# Editing a nanobody against a fungal stress-response A/B barrel protein

The starting design is a 122-residue nanobody (VHH) modelled against a stress-response A/B barrel domain-containing protein from Aspergillaceae. All structures and effects on binding here are computed from a predicted model of the interface, not measured.

Target sequence: MQVTHIVLLQFNPDVTPMERQNIANKIKALREECLWPETSKPYIVSIKGGADVSVEGLQNGISHAFVFVFENIEHRDYFVKSDPAHLLLLQGVKSSLAKVQVVDFVDGEVA

Starting nanobody: QVQLVESGGGLVQAGGSLRLSCAASGSLNSDTVMGWYRQAPGKQRELVAVILRNGAARYADSVEGRSTISSDNAKNTVYLQLSSLKPEDTAVYYCNANPKPWDVLDDDYDYWGQGTQVTVSS

The predicted pose of the binder on its target:
């Protein structure tokens, strides 16, 4: 079953628009850089993301959202806990982030 | 609580090699990410390399091809082999350990060593 992984970000105020774009580009590049150990091939189905364009005023400081799709829980778990490209990116960007929220789901599993 | 002690720094001529060691005391879980950072005078601290308990590793572009990170999990020790050193590699090198690396906003789990100086003479 595919897993949808949603990451909501707020940048620190001192992070410039150019820096925000650079970070966003690096996040989207993970689609190509995260490789499955046995095959050495990309395993992330898709990454979509960008700056908030909502109109409700309910973003609560969140400025950017990124949505990852994985083929299964094993791929999602590897991405989160073990993937060096992902973990290297996290170590380099975490000082730029004021807020991070993560929600994962499998489509149709509500209970 | 994790304590980290770096060693292996020193003065080396350009083109030379050094092996840095980072010994961790305390309990490291299977999720712990260890890594090396460096900070040159007047510059921001930058990531050099990261390694997972299973041996998987990644490198910053600035050192790829010239460095190797490895671990001895039985000794809770991580190594950084630097080769083909250049004067611009001159920096204080810091070891880092994070037992919960996906929790990017919780600094309570970021443990740092005191650093070891690497100086590359021309």
């Amino acid at each position: 079953m595919q897993v949808t992984h949603i990451v909501l970000l707020q940048f620190n105020p001192d992070v410039t628009p150019m820096e925000r774009q650079n970070i966003a580009n690096k996040i989207k590049a993970l689609r190509e850089e995260c490789l499955w150990p046995e095959t050495s091939k990309p395993y992330i189905v898709s990454i979509k993301g960008g700056a908030d364009v909502s109109v409700e005023g309910l973003q609560n400081g969140i400025s950017h959202a990124f949505v990852f799709v994985f083929e299964n829980i094993e791929h999602r778990d590897y991405f989160v806990k073990s993937d060096p490209a992902h973990l290297l990116l996290l170590q380099g960007v975490k000082s730029s982030l004021a807020k991070v929220q993560v929600v994962d789901f499998v489509d149709g599993e509500v209970a | 609580q994790v304590q980290l002690v770096e060693s292996g720094g020193g003065l080396v001529q350009a083109g030379g090699s050094l092996r840095l060691s980072c010994a961790a005391s305390g309990s490291l879980n299977s999720d712990t990410v260890m890594g090396w950072y460096r900070q040159a005078p007047g510059k921001q601290r930058e990531l050099v390399a990261v390694i997972l308990r299973n041996g998987a590793a990644r490198y910053a572009d600035s050192v790829e091809g010239r460095s190797t990170i490895s671990s001895d999990n039985a000794k809770n020790t991580v190594y950084l082999q630097l080769s083909s050193l250049k004067p611009e590699d001159t920096a204080v090198y810091y070891c880092n350990a994070n037992p919960k690396p996906w929790d990017v906003l919780d600094d309570d789990y970021d443990y740092w060593g005191q650093g070891t100086q690497v100086t590359v003479s021309s």

Numbering is sequential along each chain rather than following an antibody scheme. The nanobody sits on a largely helical patch of the target. In CDR2, its Val50, Leu52, Ala56 and Arg58 together cover target Ser82, Pro84, Ala85, Leu87 and Leu88. From the framework, Leu47 also meets target Leu88, and Tyr37 hydrogen-bonds to target Gln91.

In CDR3, Pro101 rests on target Leu87, and Trp102 on target Val80 and Lys81. Binder Val104 and Leu105 extend over target Leu90, Lys94, Leu97, Lys99 and Val100, while binder Asp110 forms a salt bridge with Lys94.

Each step edits the nanobody and is compared with the best design so far.

## Step 1: V50Y + R58W

V50Y + R58W has a negative predicted effect. Binder Val50 lies against target Leu88, whereas Tyr50 finds no lasting partner. Trp58 keeps the arginine's contacts with target Pro84 and Leu88 but loses Ala85. Neighbouring CDR2 contacts loosen too, suggesting that the rings fit poorly here, although binder Asp31 gains a salt bridge to target Lys81.

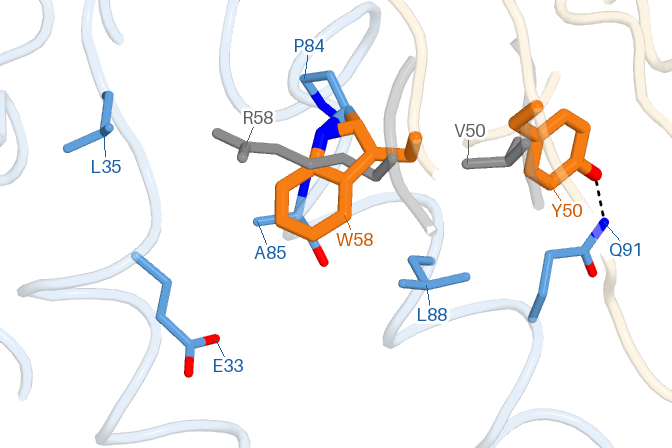
V50Y and R58W near target Pro84, Ala85 and Leu88, with old side chains gray, new ones orange and target residues blue. Throughout, dashed lines are the polar contacts of just the one model drawn; a bond that most other predictions lack is treated as absent in the text.

## Step 2: V33K + L52I

For V33K + L52I, the predicted effect is strongly negative. Originally, Val33 in CDR1 grazes target Leu87, and binder Leu52 covers target Ser82, Pro84 and Leu87. The variant cannot be placed reliably. A charge beside a nonpolar residue, or isoleucine's branching close to the backbone, could be responsible.

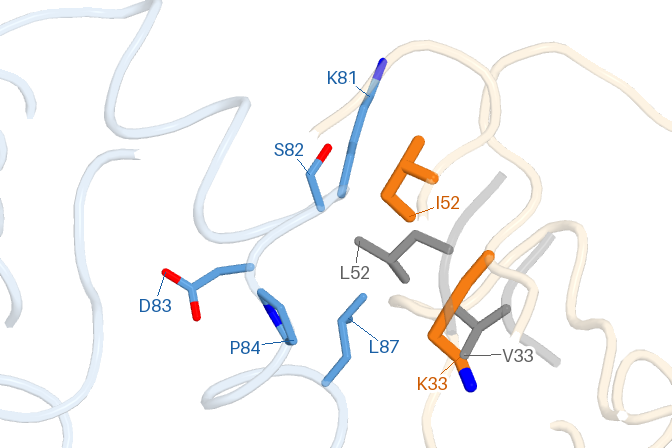
V33K and L52I near target Ser82, Pro84 and Leu87.

## Step 3: V50T + L52Y

The pair V50T + L52Y gives a large negative predicted effect, with no dependable binding position. Threonine puts a hydroxyl where binder Val50 meets nonpolar target Leu88. Tyrosine may be too large for the space Leu52 fills beside target Pro84 and Leu87.

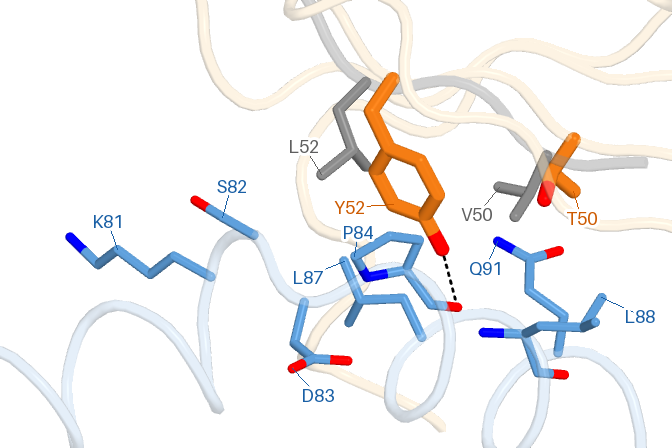
V50T and L52Y near target Pro84, Leu87 and Leu88.

## Step 4: A57S + W102S

With A57S + W102S, the predicted effect is negative. Binder Trp102 spreads over target Val80 and Lys81, while Ser102 only brushes Val80. In CDR2, Ser57 loses alanine's marginal contact with target Pro84. Losing the broad aromatic surface is the likelier cost, and a new salt bridge from binder Arg58 to target Glu33 does not appear to offset it.

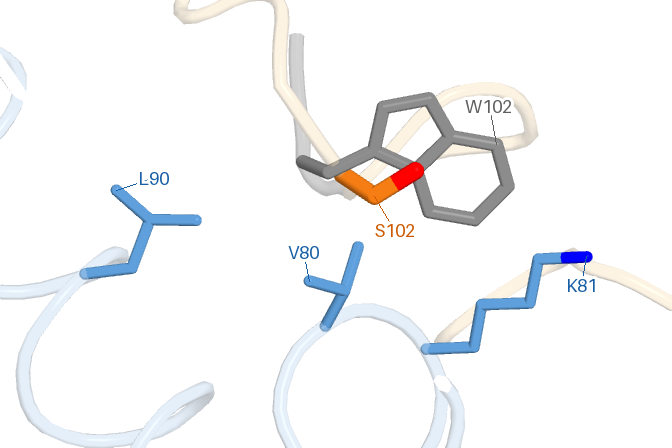
W102S beside target Val80, Lys81 and Leu90.

## Step 5: L52P + L105K

L52P + L105K is strongly negative in the prediction, and the complex becomes too uncertain to interpret. Proline may distort CDR2 where Leu52 meets target Ser82, Pro84 and Leu87. Lysine brings a positive charge to where binder Leu105 touches target Leu97, Val100 and the like-charged Lys99.

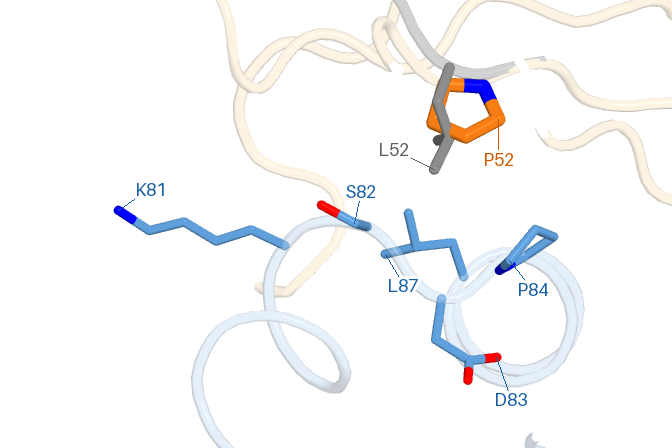
L52P near target Ser82, Pro84 and Leu87, with the variant overlaid on the earlier design's pose.

## Step 6: P101L + W102Y

A negative predicted effect follows P101L + W102Y. Binder Leu101 keeps proline's contact with target Leu87 and adds Gln91, while Tyr102 covers target Val80 and Lys81 as tryptophan does. Elsewhere, binder Val50 leaves target Leu88 and binder Leu105 leaves target Leu97. The larger residue at 101 may be nudging the nanobody out of place.

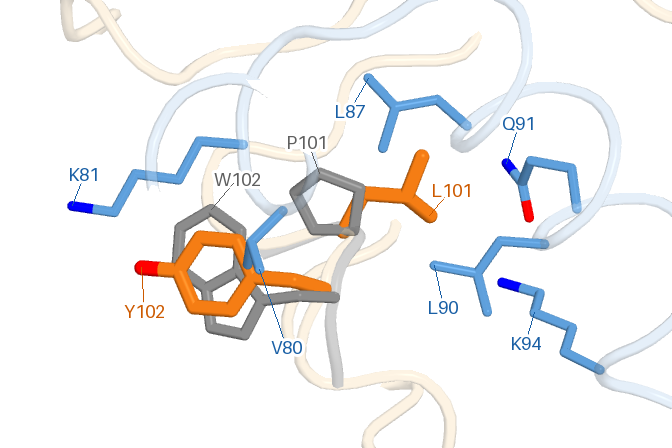
P101L and W102Y near target Val80, Lys81, Leu87 and Gln91.

## Step 7: A56V + P101K

The predicted effect of A56V + P101K is sharply negative, and no credible complex emerges. Valine adds bulk where binder Ala56 already meets target Pro84. Lysine replaces the compact Pro101 with a long, charged chain near target Leu87 and Lys81. Crowding or charge repulsion is plausible, and the starting design remains the best so far.

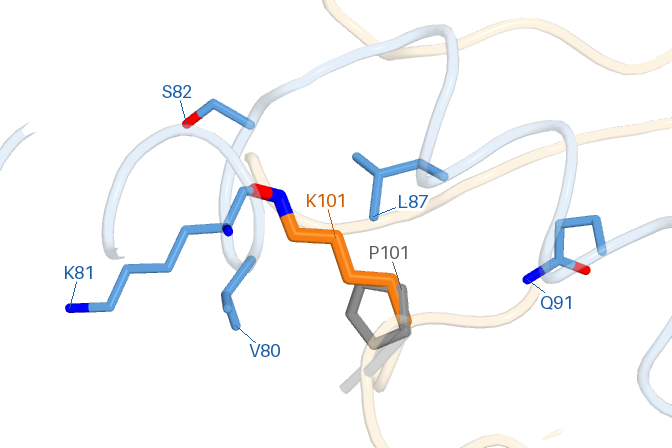
P101K near target Lys81 and Leu87.

## Step 8: L52N + Y59L

L52N + Y59L has a positive predicted effect, and both edits are carried forward. Binder Asn52 gives up leucine's contacts with target Pro84 and Leu87, instead hydrogen-bonding to target Tyr78 and the backbone of Ser82. A small neutral amide seems well matched to these polar groups. Binder position 59 only skims target Leu88 before and after.

Nearby, binder Leu47 gains target Gln91, Val50 gains target Pro84, and Arg58 forms a salt bridge with target Glu33. Binder Val104 and Asp110 lose their contacts with target Lys94.

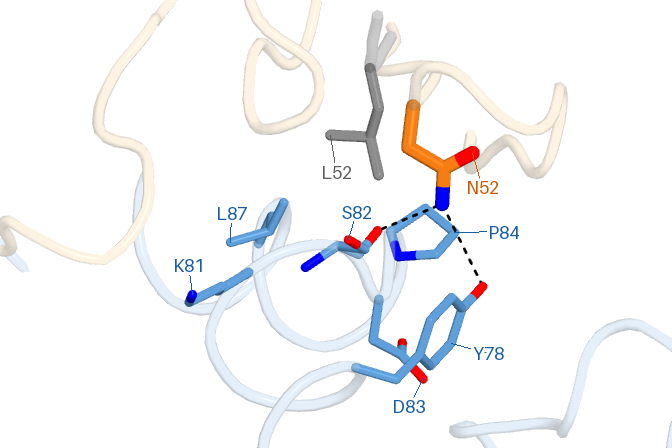
L52N near target Tyr78, Ser82 and Pro84.

## Step 9: N52E + A57P

For N52E + A57P, the prediction shows a large negative effect and no trustworthy placement. Glutamate is longer than binder Asn52 and lacks its side-chain donor, so it probably cannot reproduce the bonding to target Tyr78 and Ser82. Proline could also reshape CDR2, although Ala57 itself hardly reaches target Pro84.

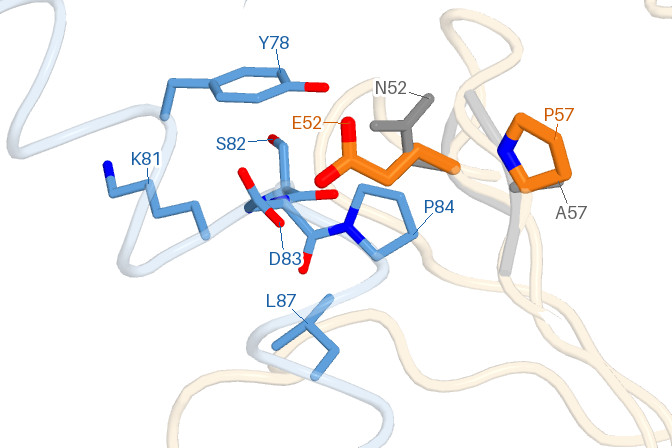
N52E and A57P near target Tyr78, Ser82 and Pro84, with the variant superimposed on the earlier design's pose.

## Step 10: P101T + V104I

The predicted effect of P101T + V104I is positive, making this the best design so far. Binder Pro101 rests against target Lys81 and Leu87. Threonine keeps Leu87 and hydrogen-bonds to the Lys81 backbone, which proline cannot do. Binder Ile104 retains target Leu90 but loses valine's contact with Val100.

Binder Leu105 also leaves target Val100, and a salt bridge between binder Asp107 and target Lys94 disappears. The new hydrogen bond is a plausible source of the gain, though neither edit is tested alone.

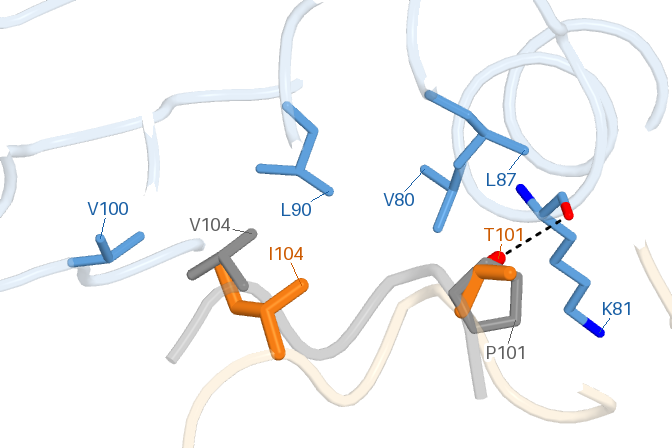
P101T and V104I near target Lys81, Leu87, Leu90 and Val100.

## Step 11: N54I + D106N

With N54I + D106N, the predicted effect is positive, and both edits are kept. Asn54 in CDR2 only approaches target Pro37 and Tyr78, while Ile54 settles against the nonpolar ring of Pro37, in a target loop. Binder position 106 has no persistent contact as either residue. Binder Ile104 now reaches target Val100, so added nonpolar contact in both CDRs may explain the gain.

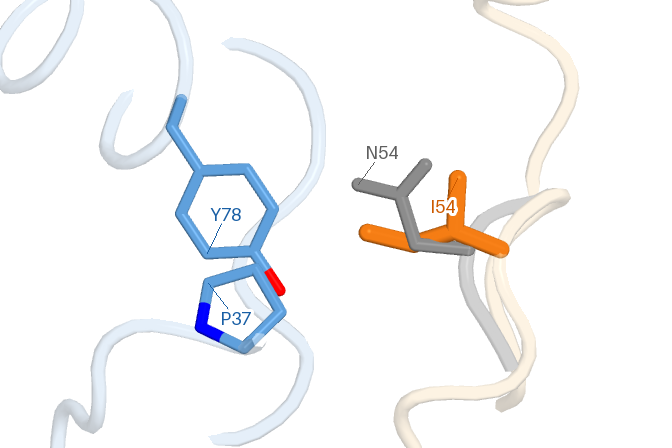
N54I beside target Pro37 and Tyr78.

## Step 12: A56G + P99L

A56G + P99L is predicted to be roughly neutral and is not retained. Without alanine's methyl group, binder Gly56 only skims target Pro84 and Tyr78. Position 99 in CDR3 stays clear of the target. Binder Arg58 trades its hydrogen bond to the target Glu33 backbone for contact with Leu88, and binder Ile104 loses target Val100, with little net consequence.

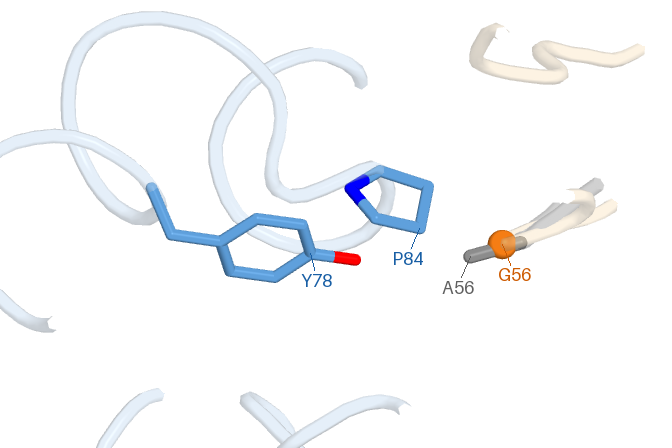
A56G near target Tyr78 and Pro84.

## Step 13: L59Y + L105N

Little predicted change results from L59Y + L105N, so the best design so far stands. The restored binder Tyr59 grazes target Leu88 just as leucine does. Asn105 drops the faint contacts of binder Leu105 with target Lys94 and Val100. Both positions now appear peripheral, which points to Asn52 as the more likely contributor in step 8.

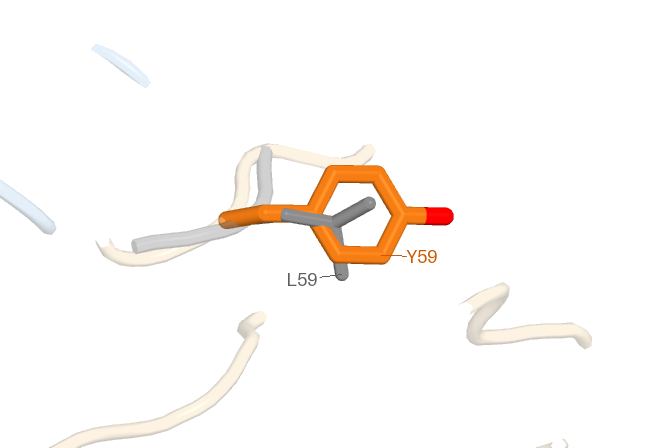
L59Y, with no target residue close enough to be drawn.

## Step 14: R58K + I104Y

The predicted effect of R58K + I104Y is about neutral, and neither edit is carried forward. Binder Lys58 keeps target Pro84 and Ala85 and adds Leu88, but lacks arginine's hydrogen bond to the Glu33 backbone. Binder Tyr104 covers target Leu90 and Val100 as isoleucine does, adding a backbone hydrogen bond with Lys94. There seems to be room for a ring at 104.

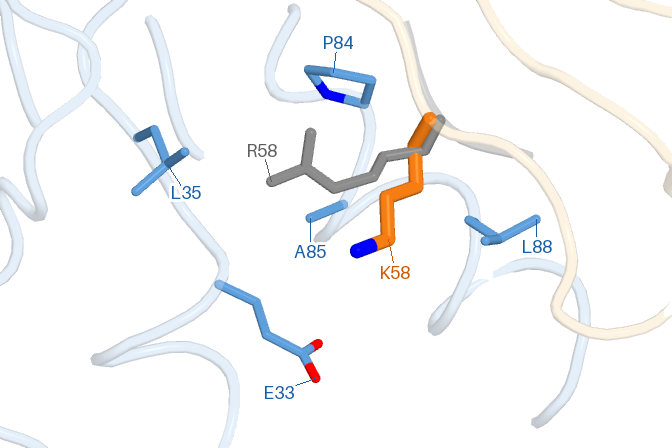
R58K near target Glu33, Pro84, Ala85 and Leu88.

## Step 15: A57Q + L59Y

A57Q + L59Y gives a negative predicted effect. Binder positions 57 and 59 remain on the fringes of target Pro84 and Leu88, and binder Asp107 regains its salt bridge with target Lys94. These contacts do not explain the decline. Because L59Y is tolerated in step 13, Gln57 is the likelier cause.

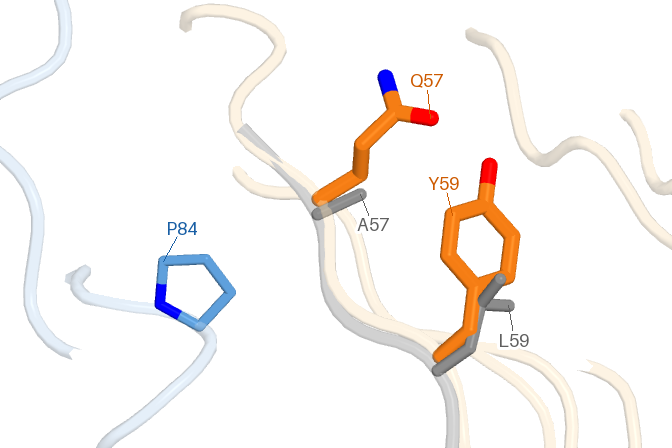
A57Q and L59Y, shown with target Pro84.

## Step 16: V50L + W102Y

For V50L + W102Y, the prediction is essentially unchanged, and the edits are not kept. Binder Leu50 contacts target Leu87 and Leu88 in place of valine's Pro84, and Tyr102 preserves the aromatic cover over target Val80 and Lys81.

Binder Thr101 switches its hydrogen bonding from target Lys81 to Gln91, which binder Tyr37 releases. Binder Arg58 exchanges the target Glu33 backbone for Leu88. These gains and losses appear to balance.

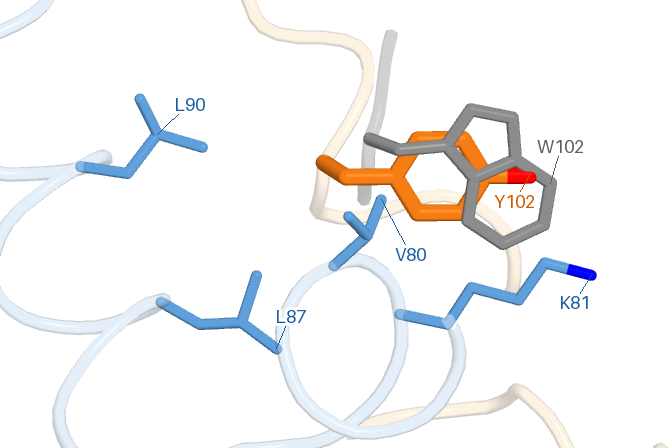
W102Y beside target Val80 and Lys81.

## Step 17: R58F + I104V

The predicted effect of R58F + I104V is negative, and the nanobody shifts on the target. Binder Phe58 leaves arginine's partners, target Glu33, Pro84 and Ala85, for Lys26, Leu88, Leu89, Gly92 and Val93. Binder Val104 keeps target Leu90 but loses Val100.

CDR1 gains contacts with target Leu87, Leu88 and Gln91, while framework Tyr37 and Leu47 lose theirs. As in step 1, a ring at 58 seems a poor substitute for a flexible, basic side chain.

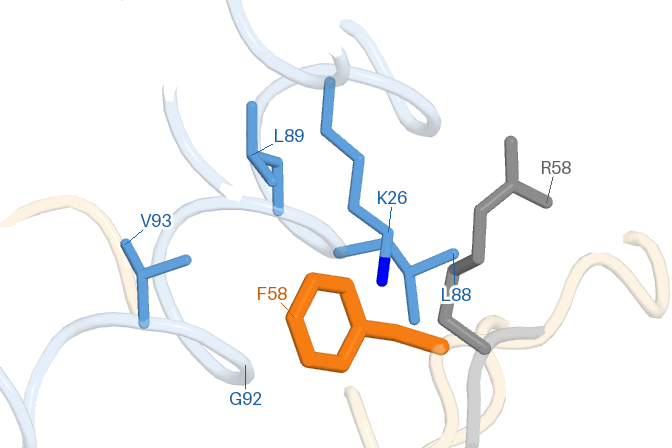
R58F near target Lys26, Leu88, Leu89, Gly92 and Val93, with the old binder overlaid on the new pose.

## The final design and what the target favors

The best design overall comes from step 11 and carries L52N + N54I + Y59L + P101T + V104I + D106N. Its predicted binding is far better than that of the starting design, and its interface is modelled with confidence.

Final nanobody: QVQLVESGGGLVQAGGSLRLSCAASGSLNSDTVMGWYRQAPGKQRELVAVINRIGAARLADSVEGRSTISSDNAKNTVYLQLSSLKPEDTAVYYCNANPKTWDILNDDYDYWGQGTQVTVSS

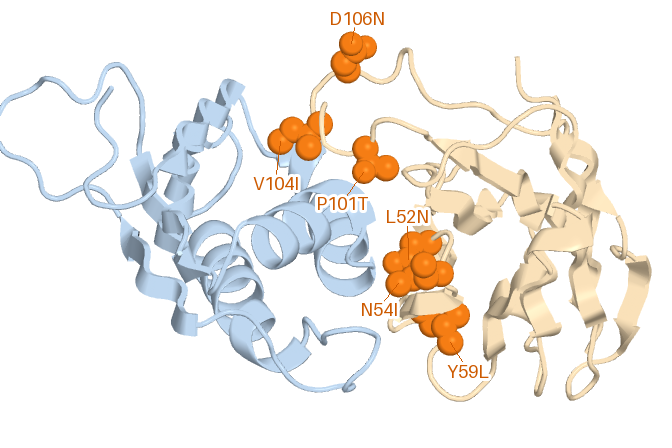
The final complex, with the target pale blue, the binder pale orange and the side chains that differ from the start as orange spheres.

The predictions favor nonpolar cover of the target's helical patch, with small, neutral hydrogen-bonding residues at its polar edge. In CDR2, that means Asn52 for target Tyr78 and Ser82, Ile54 for target Pro37, and compact Val50 and Ala56 against target Pro84. Binder position 58 suits arginine or lysine lying along target Pro84 and Ala85.

In CDR3, the predictions favor Thr101 at the target Lys81 backbone, an aromatic residue at 102 over target Val80 and Lys81, and isoleucine or tyrosine at 104 over target Leu90 and Val100. Binder Val33 covers target Leu87, while framework Tyr37 and Leu47 hold target Gln91 and Leu88. Salt bridges to target Lys94 appear dispensable.

Since all edits come in pairs, the cautions are inferences. The predictions disfavor aromatic rings at binder positions 50 and 58, lysine at 33, leucine or lysine at 101, serine at 102, and the tested replacements for Ala57. Position 52 looks especially selective: every variant with isoleucine, tyrosine, proline or glutamate there fares far worse in the model.